# A nanobody interface on a Thermoproteaceae DNA-binding protein

A lone tryptophan stands out in the site considered here, a surface of strands, loops and a short stretch of helix on a DNA-binding protein from Thermoproteaceae. All structures are computed, and every outcome is inferred from them rather than measured.

Target sequence: MTLRYIAEGRLVGGRCTRCGGAFFPYSPICIHCGGEARPEEVPRSGVVLSYSVVHVSNGRFKTPYTVAIAKFGDFQLPGYVKEGPVDIGDEVVWEVGELEGDRWYYFRRLR

Starting nanobody (VHH): DVQLVESGGGLVQPGGSLRLSCAASESIFSFNFMAWYRQGPGEQRELVAVIVDDGTKVYADSVKGRFTISRDNAKNMVYLLMSNLRPEDTAVYYCNRMAFGPWGQGTQVTVSS

This is the structural model for those sequences.
Amino acid sequence: MTLRYIAEGRLVGGRCTRCGGAFFPYSPICIHCGGEARPEEVPRSGVVLSYSVVHVSNGRFKTPYTVAIAKFGDFQLPGYVKEGPVDIGDEVVWEVGELEGDRWYYFRRLR
Amino acid sequence: DVQLVESGGGLVQPGGSLRLSCAASESIFSFNFMAWYRQGPGEQRELVAVIVDDGTKVYADSVKGRFTISRDNAKNMVYLLMSNLRPEDTAVYYCNRMAFGPWGQGTQVTVSS
């Protein structure tokens, strides 16, 4: 379900019909209260909550690169940052595109 | 369906340590992210730690330096080593693979004197 949305260029989380809580990725059962959840589009822009800069890797990505946890509205999700650097509190957008040959999502710092 | 079973929780004093385990019913090797979440009393579930398929780890700021996520793909296990625990770490802890499957029942961690 989540992979199908990403293939369509979408990030989709869940919004609970019982408690109103949000979560990522989508599941028909709310992770907060067990109620029924509906799919909800993740807002395009968000803020960085945390990050790691990788200086030494297995050679798959050019180093250094950044992985961040960011909050988009009520949704938290991890992602690679395509055009770093970032710091906590920076504004980012998510995009779906080619990430090392795979169609996947990543974050980009707003200019 | 992949099933995830969390274990290793318990009652611990402030400053203590616990290692949480997450057993998957099938291979987790190909998943981009595995994560630990937690839900405190009356709170929404929040992301705590993420491990990427290349071994990269990212932590929520509140647990940096105290928690370590790891994975053992041969055993289909994800771990969360928690040290220097504080009362605010009291929560039910859940693991999840970001792209698939339902949530497990979680494992309760209680930090109290």

Numbering runs sequentially along each chain, without an antibody scheme. Initially, the binder's CDR2 lies across the target strands bearing S50, V67 and I69, CDR1 meets target P78, CDR3 reaches target L3 and F24, and the framework holds target I31 and H32. Each round edits the best design so far and is compared with it, and edits carry forward only when they rank higher.

## The central strands and their borders

Round 1 makes F33S and Y59R. Binder F33 rests on target P78 and G79, while binder Y59 forms a backbone hydrogen bond to target S50. The pair ranks lower and cannot be placed reliably on the target. Serine may be too small to cover the proline and glycine, though the arginine could also contribute.

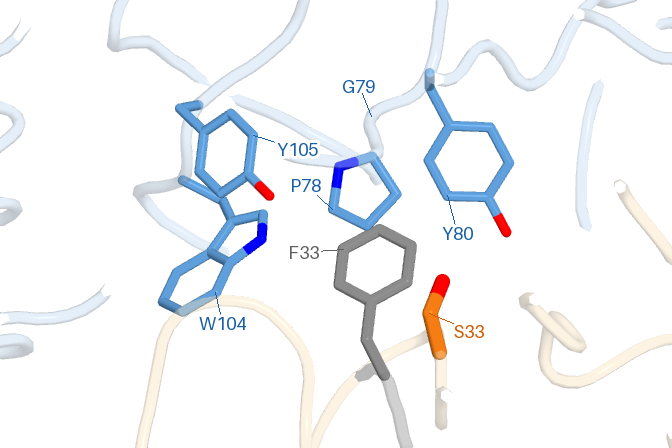
F33S is shown near target P78, G79 and Y80, with the old side chain gray, the new one orange and target residues blue. Dashes in these pictures mark polar contacts in a single prediction; the text counts only contacts that most of the models share.

Round 2 combines D53G with M98E. Binder D53 only grazes target Y80, and binder M98 lies against target F24 and P78. The edits are predicted to be tolerated, without a gain. The glycine still grazes Y80, while the glutamate touches and hydrogen-bonds to target W104, perhaps offsetting the lost nonpolar contact.

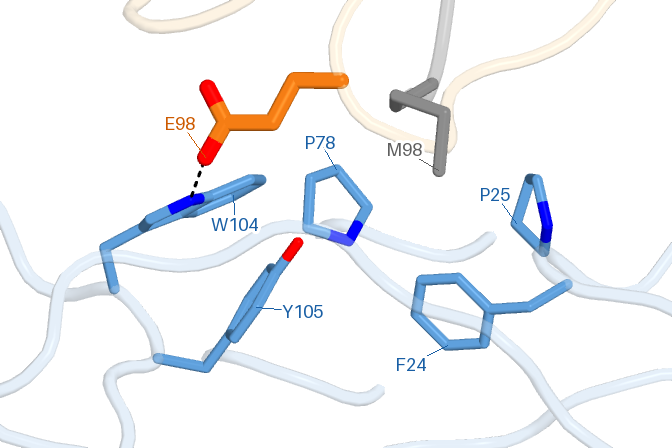
M98E is shown with target F24, P78 and W104.

In round 3, F33V and V50Y alter two binder residues that share target P78, the first also touching target G79 and the second target I69. Predicted binding is far weaker. No dependable arrangement emerges, so the cause is uncertain, but a ring at binder position 50 does not appear to substitute for one at 33.

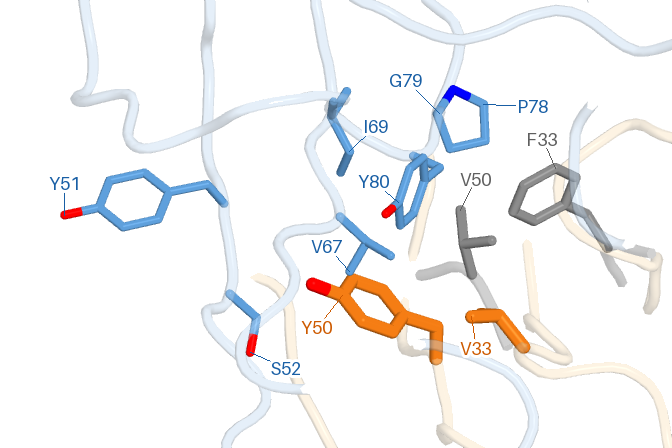
V50Y and F33V appear beside target I69, P78 and G79.

Round 4 introduces N32G, where the binder brushes target W104, and T56R, where it sits against target V54 and V67. Computed binding goes down, and the binder's placement becomes uncertain. Arginine may fit poorly beside the two valines, or glycine may loosen CDR1.

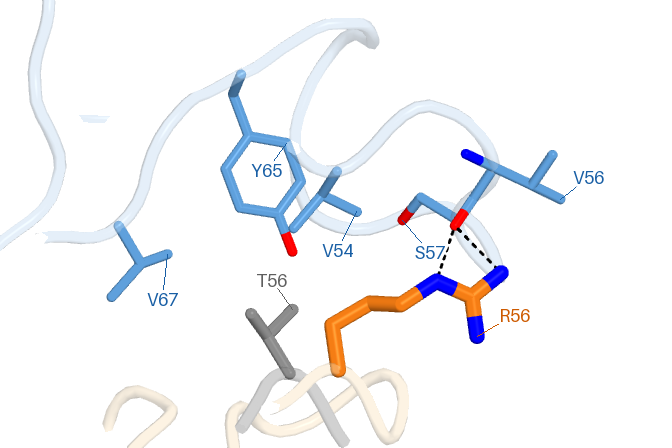
T56R is drawn with target V54, Y65 and V67.

Round 5 pairs F33W, over target P78 and G79, with K57T, at a residue whose backbone bonds to target S52. The result is predicted to be highly advantageous, and both edits are kept. Binder W33 retains the old contacts, extends to target V67 and Y80, and hydrogen-bonds to the latter, while binder T57 preserves the backbone bond. Nearby, binder F29, S30 and F31 gain contacts with target L3, D102 and W104, respectively. The broader indole ring with its hydrogen-bond donor is the likely cause, although this round does not isolate it.

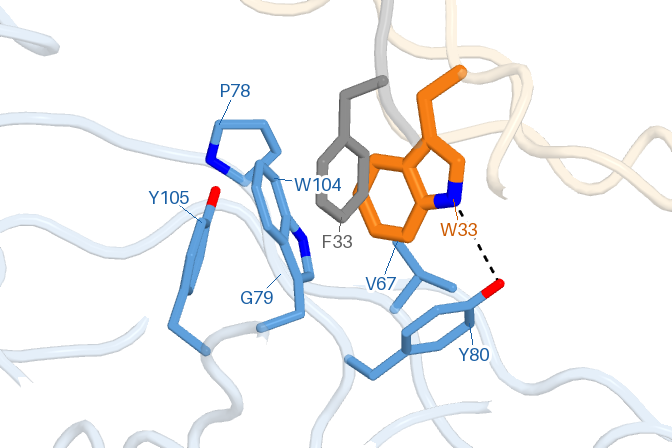
F33W is shown among target V67, P78, G79 and Y80.

## The helix, the tryptophan and the neighboring strands

Round 6 makes F31L and F100T. Binder F31 contacts target L99 and W104, and binder F100 now occupies a patch formed by target T2, I6, F24, P25 and W104. The variant ranks lower. The leucine meets target D102 instead, the threonine reaches only target L3, and binder W33 loses its hydrogen bond. The smaller side chains probably leave nonpolar surface uncovered.

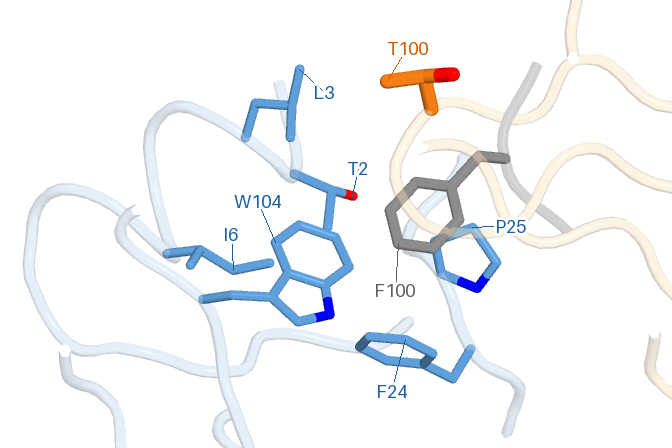
F100T appears with target L3, F24, P25 and W104.

Round 7 tries F100L in the same patch, alongside S30N at the serine bonded to target D102. Predicted binding is much weaker. The leucine only skims target T2 and P25, the asparagine finds no lasting partner, and binder W33 again loses its bond to target Y80. Hydrophobic character may be insufficient without the ring's reach, though the lost serine bond could also matter.

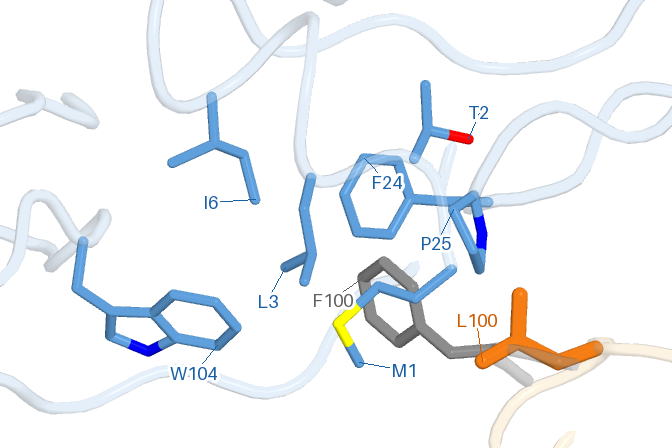
F100L is drawn near target T2, I6, F24 and P25.

Round 8 places positive charges at those two positions, facing target D102 and the nonpolar patch, through S30K and F100R. Computed binding falls sharply. The lysine makes no stable contact despite the nearby aspartate, the arginine merely brushes target L3, P25 and W104, and binder F29 and F31 lose their packing. A charged group seems a poor match for this greasy surface.

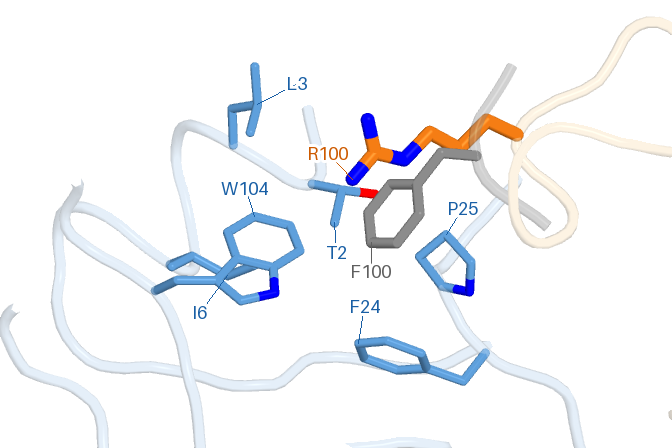
F100R is shown beside target L3, P25 and W104.

In round 9, F31I replaces the ring against target L99 and W104, and V50F enlarges a residue resting on target P78. Together they are predicted to be harmful. Binder F50 adds target V67, A68 and I69, but the isoleucine has no steady partner, and binder F29 and S30 lose theirs. Extra contact in the center apparently fails to repay the losses along CDR1.

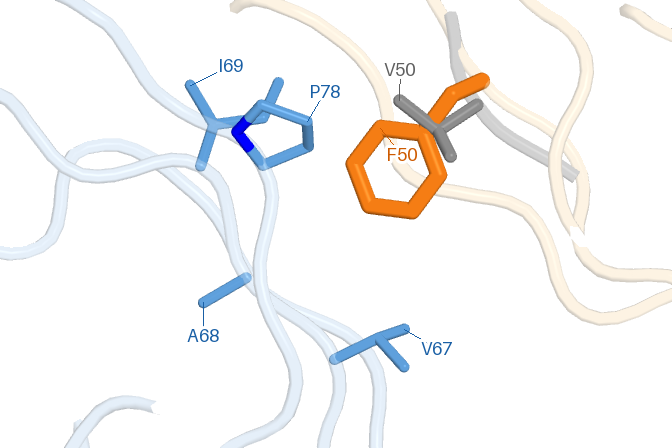
V50F appears with target V67, A68, I69 and P78.

Round 10 joins V50M, again at target P78, to D53Y, at an aspartate that now forms a salt bridge with target R60. The design ranks far lower and has no trustworthy placement. Removing the arginine's charge partner is one plausible cause, and crowding by either larger side chain is another.

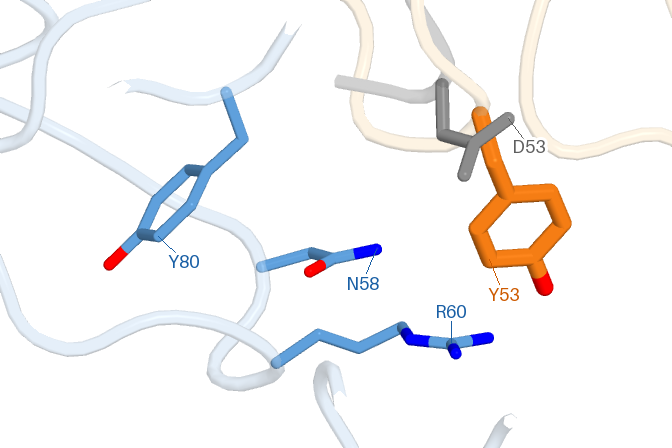
D53Y is drawn with target N58, R60 and Y80.

Round 11 makes F29S and T56I, at binder residues touching target L3 and V54, respectively. The combination is predicted to be severely damaging. The isoleucine keeps V54 and adds target Y65, but the serine has no lasting contact, and binder S30 and F31 lose their holds. In this arrangement, binder F29 may brace that stretch of CDR1.

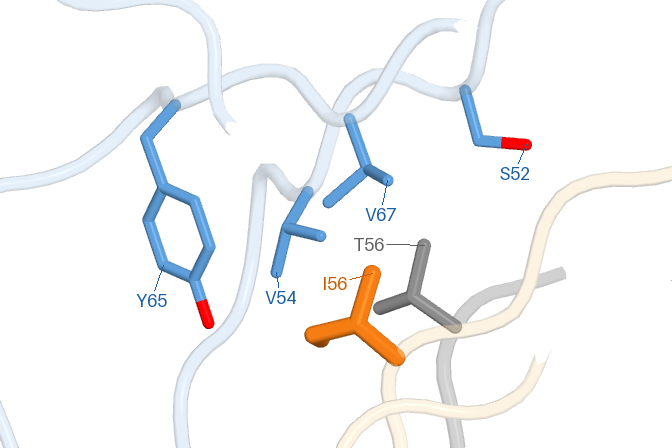
T56I is shown near target V54, Y65 and V67.

Round 12 brings V52M and A99F. Binder V52 rests on target V67, and binder A99 scarcely reaches target F24 and P25. Computed binding goes up, and both edits carry forward. The binder shifts, with its M52 spanning target V67 and Y80 and its F99 settling against target T2, F24, W104 and Y105. Binder D54 and T56 gain hydrogen bonds to target Y80 and Y65, while binder residues 29 to 31 give up contacts. The larger side chains probably fill space that was previously empty.

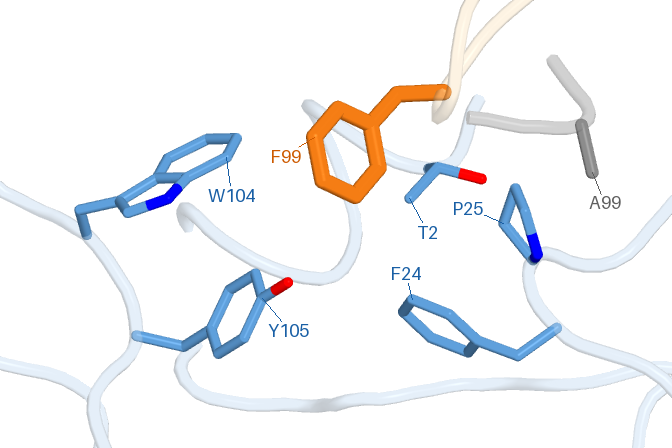
A99F appears with target T2, F24, W104 and Y105, with the old binder laid onto the new pose.

## Around target Y80 and R60

Round 13 combines F29S, at a residue now without a steady target partner, and D54G, at the aspartate bonded to target Y80. The pair is predicted to be helpful and is retained. Binder S29 remains free and G54 just grazes target N58, but binder D53 now lies against target Y80 and hydrogen-bonds to it through both backbone and side chain. Glycine may let the CDR2 turn bring that neighbor closer. Unlike in round 11, F29S has no contact to sacrifice.

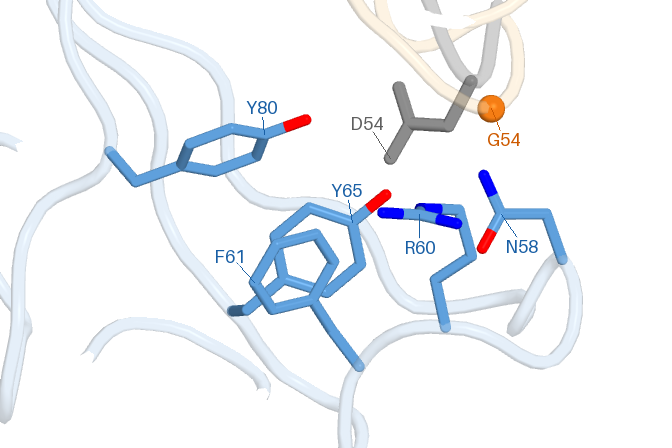
D54G is drawn among target N58, R60, Y65 and Y80.

Round 14 tests D53E and Y59Q. Binder D53 engages target R60 and Y80, and binder Y59 bonds to target S50 through its backbone. The edits are predicted to be harmless, but the best design so far stands. Glutamate keeps the salt bridge and the side-chain contacts with Y80, though not the backbone bond, and glutamine keeps the bond to S50. Preserving the charge and most of the bonding probably explains the even result.

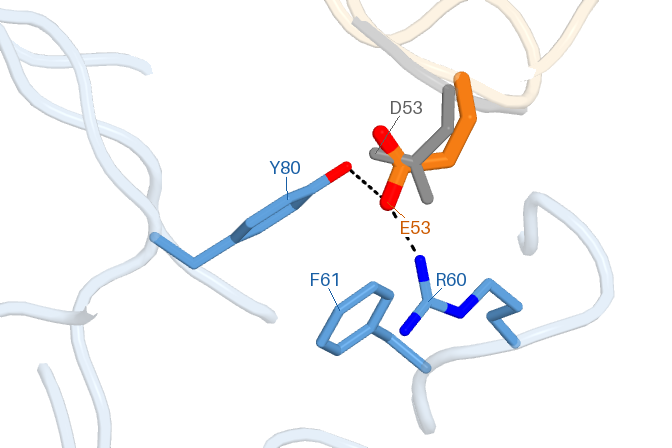
D53E is shown with target R60, F61 and Y80.

Round 15 introduces F31R, where the binder has no stable contact, and M52R, where it covers target V67, G79 and Y80. Predicted binding is weaker. Binder R31 and R52 form salt bridges with target D102 and E100, and R52 also bonds to target Y80. However, the methionine's packing disappears, binder D53 loses its bridge to target R60, and binder W33 leaves target W104 and Y105. The new charge pairs seem worth less than what they displace.

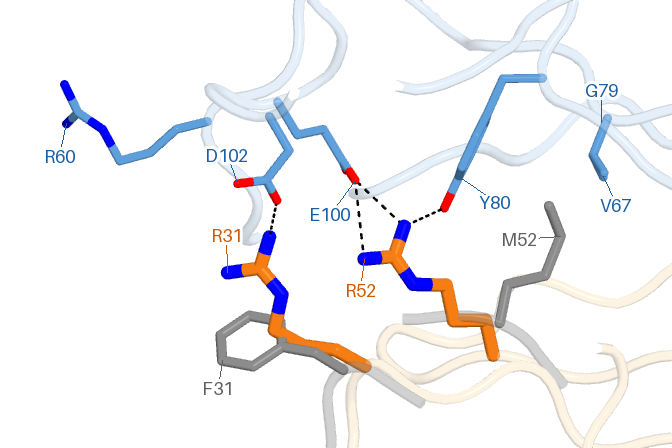
M52R and F31R appear near target V67, Y80, E100 and D102.

## Across the face, from the helix to the strands

Round 16 makes F99M and F100L. Binder F99 now contacts target T2, L3, I6, F24, P25, W104 and Y105, while binder F100 touches only target L3. The variant ranks much lower. Leucine retains L3, and methionine keeps most of the patch but misses target I6 and P25. These modest changes do not fully explain the drop; rigid, flat rings may simply fit here more closely.

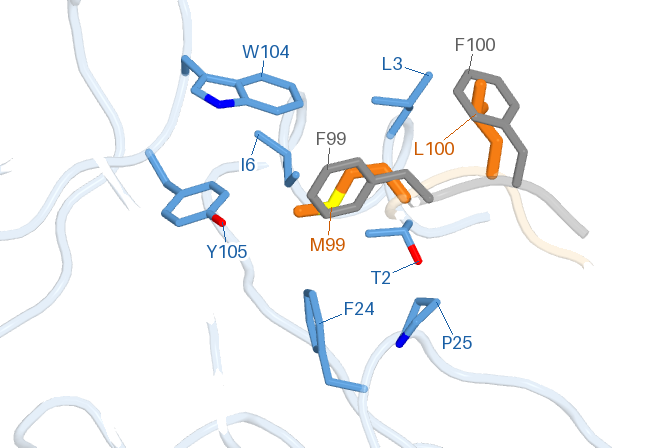
F99M and F100L are drawn with target L3, I6, F24, P25 and W104.

In round 17, D53L replaces the partner of target R60 and Y80, and Y59N alters the residue bonded to target S50. Computed binding declines. Asparagine preserves the backbone bond, whereas leucine makes no lasting contact, and binder W33 parts from target W104 and Y105. The missing carboxylate is the likelier cause. Its removal is tolerated in round 2, but there it has no salt bridge to lose.

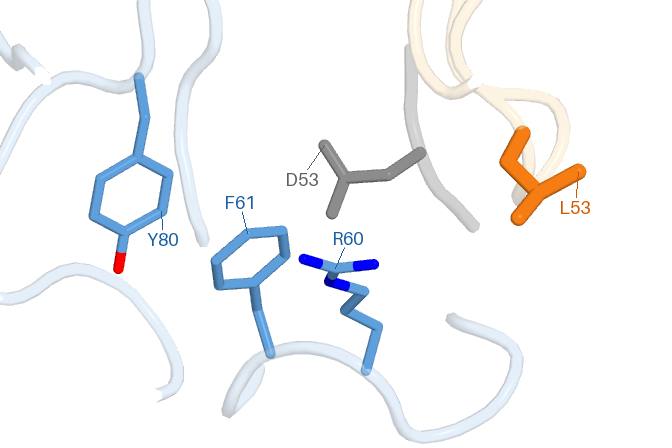
D53L is shown beside target R60, F61 and Y80.

Round 18 pairs V58F with F100N. Binder V58 nestles among target Y51, V67, A68 and I69, and binder F100 leans on target L3. The edits are predicted to be very harmful, leaving no reliable model of the complex. Phenylalanine may overfill the valine's space, and asparagine is a poor partner for leucine, but the two effects cannot be separated.

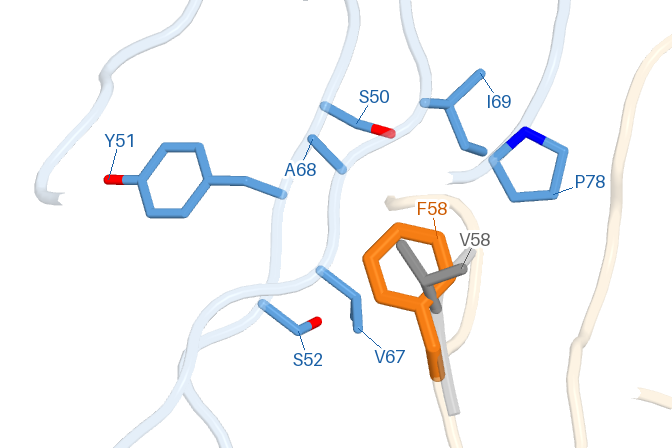
V58F appears among target Y51, V67, A68 and I69.

Round 19 makes W33F and G54E. Binder W33 covers target P78, G79, Y80, W104 and Y105, while binder G54 brushes target N58. Predicted binding is far weaker. Phenylalanine only skims target P78, W104 and Y105. Glutamate hydrogen-bonds to target Y65 and Y80, but binder D53 loses its salt bridge and much of its hold on Y80. Both the smaller ring and competition between the adjacent acids may contribute.

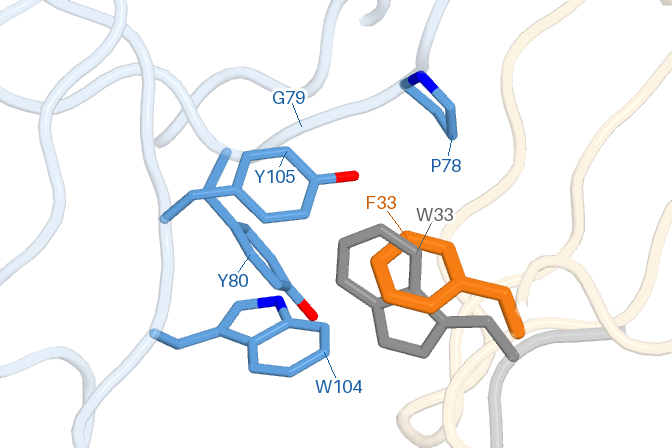
W33F is drawn with target P78, G79, Y80, W104 and Y105.

## The whole interface

The best design overall comes from round 13. It carries F29S, F33W, V52M, D54G, K57T and A99F, and its predicted binding is far stronger than that of the starting nanobody.

Final sequence: DVQLVESGGGLVQPGGSLRLSCAASESISSFNWMAWYRQGPGEQRELVAVIMDGGTTVYADSVKGRFTISRDNAKNMVYLLMSNLRPEDTAVYYCNRMFFGPWGQGTQVTVSS

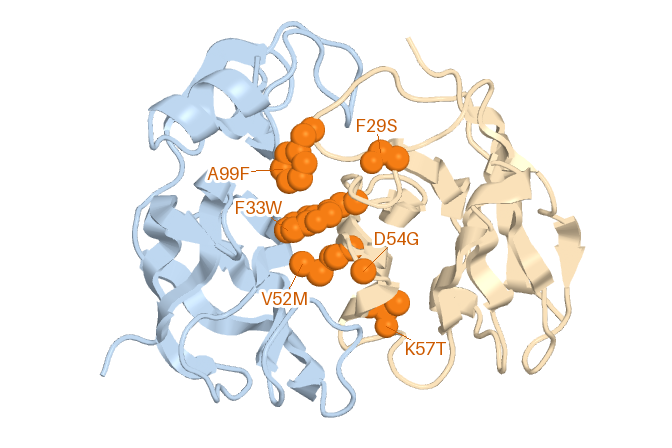
The final complex shows the target in pale blue and the binder in pale orange, with side chains that differ from the start as orange spheres.

The predictions favor large aromatic side chains on two adjoining surfaces: tryptophan at binder position 33 over target P78, G79 and Y80, and phenylalanine at 99 between the target's helix, F24 and W104, with binder F100 retained beside it. In CDR2 they favor methionine at 52, an acidic residue at 53 for target R60 and Y80, glycine at 54, threonine at 56 by target Y65, and compact valines at 50 and 58. Binder position 59 bonds through its backbone and accepts glutamine, while the unedited framework continues to hold target I31 and H32.

Because the edits come in pairs, these preferences remain inferences. The predictions disfavor smaller or charged replacements for the engaged rings, extra bulk at binder positions 50, 56 and 58, and new polar contacts gained at the expense of the packing of binder W33 or the salt bridge to target R60.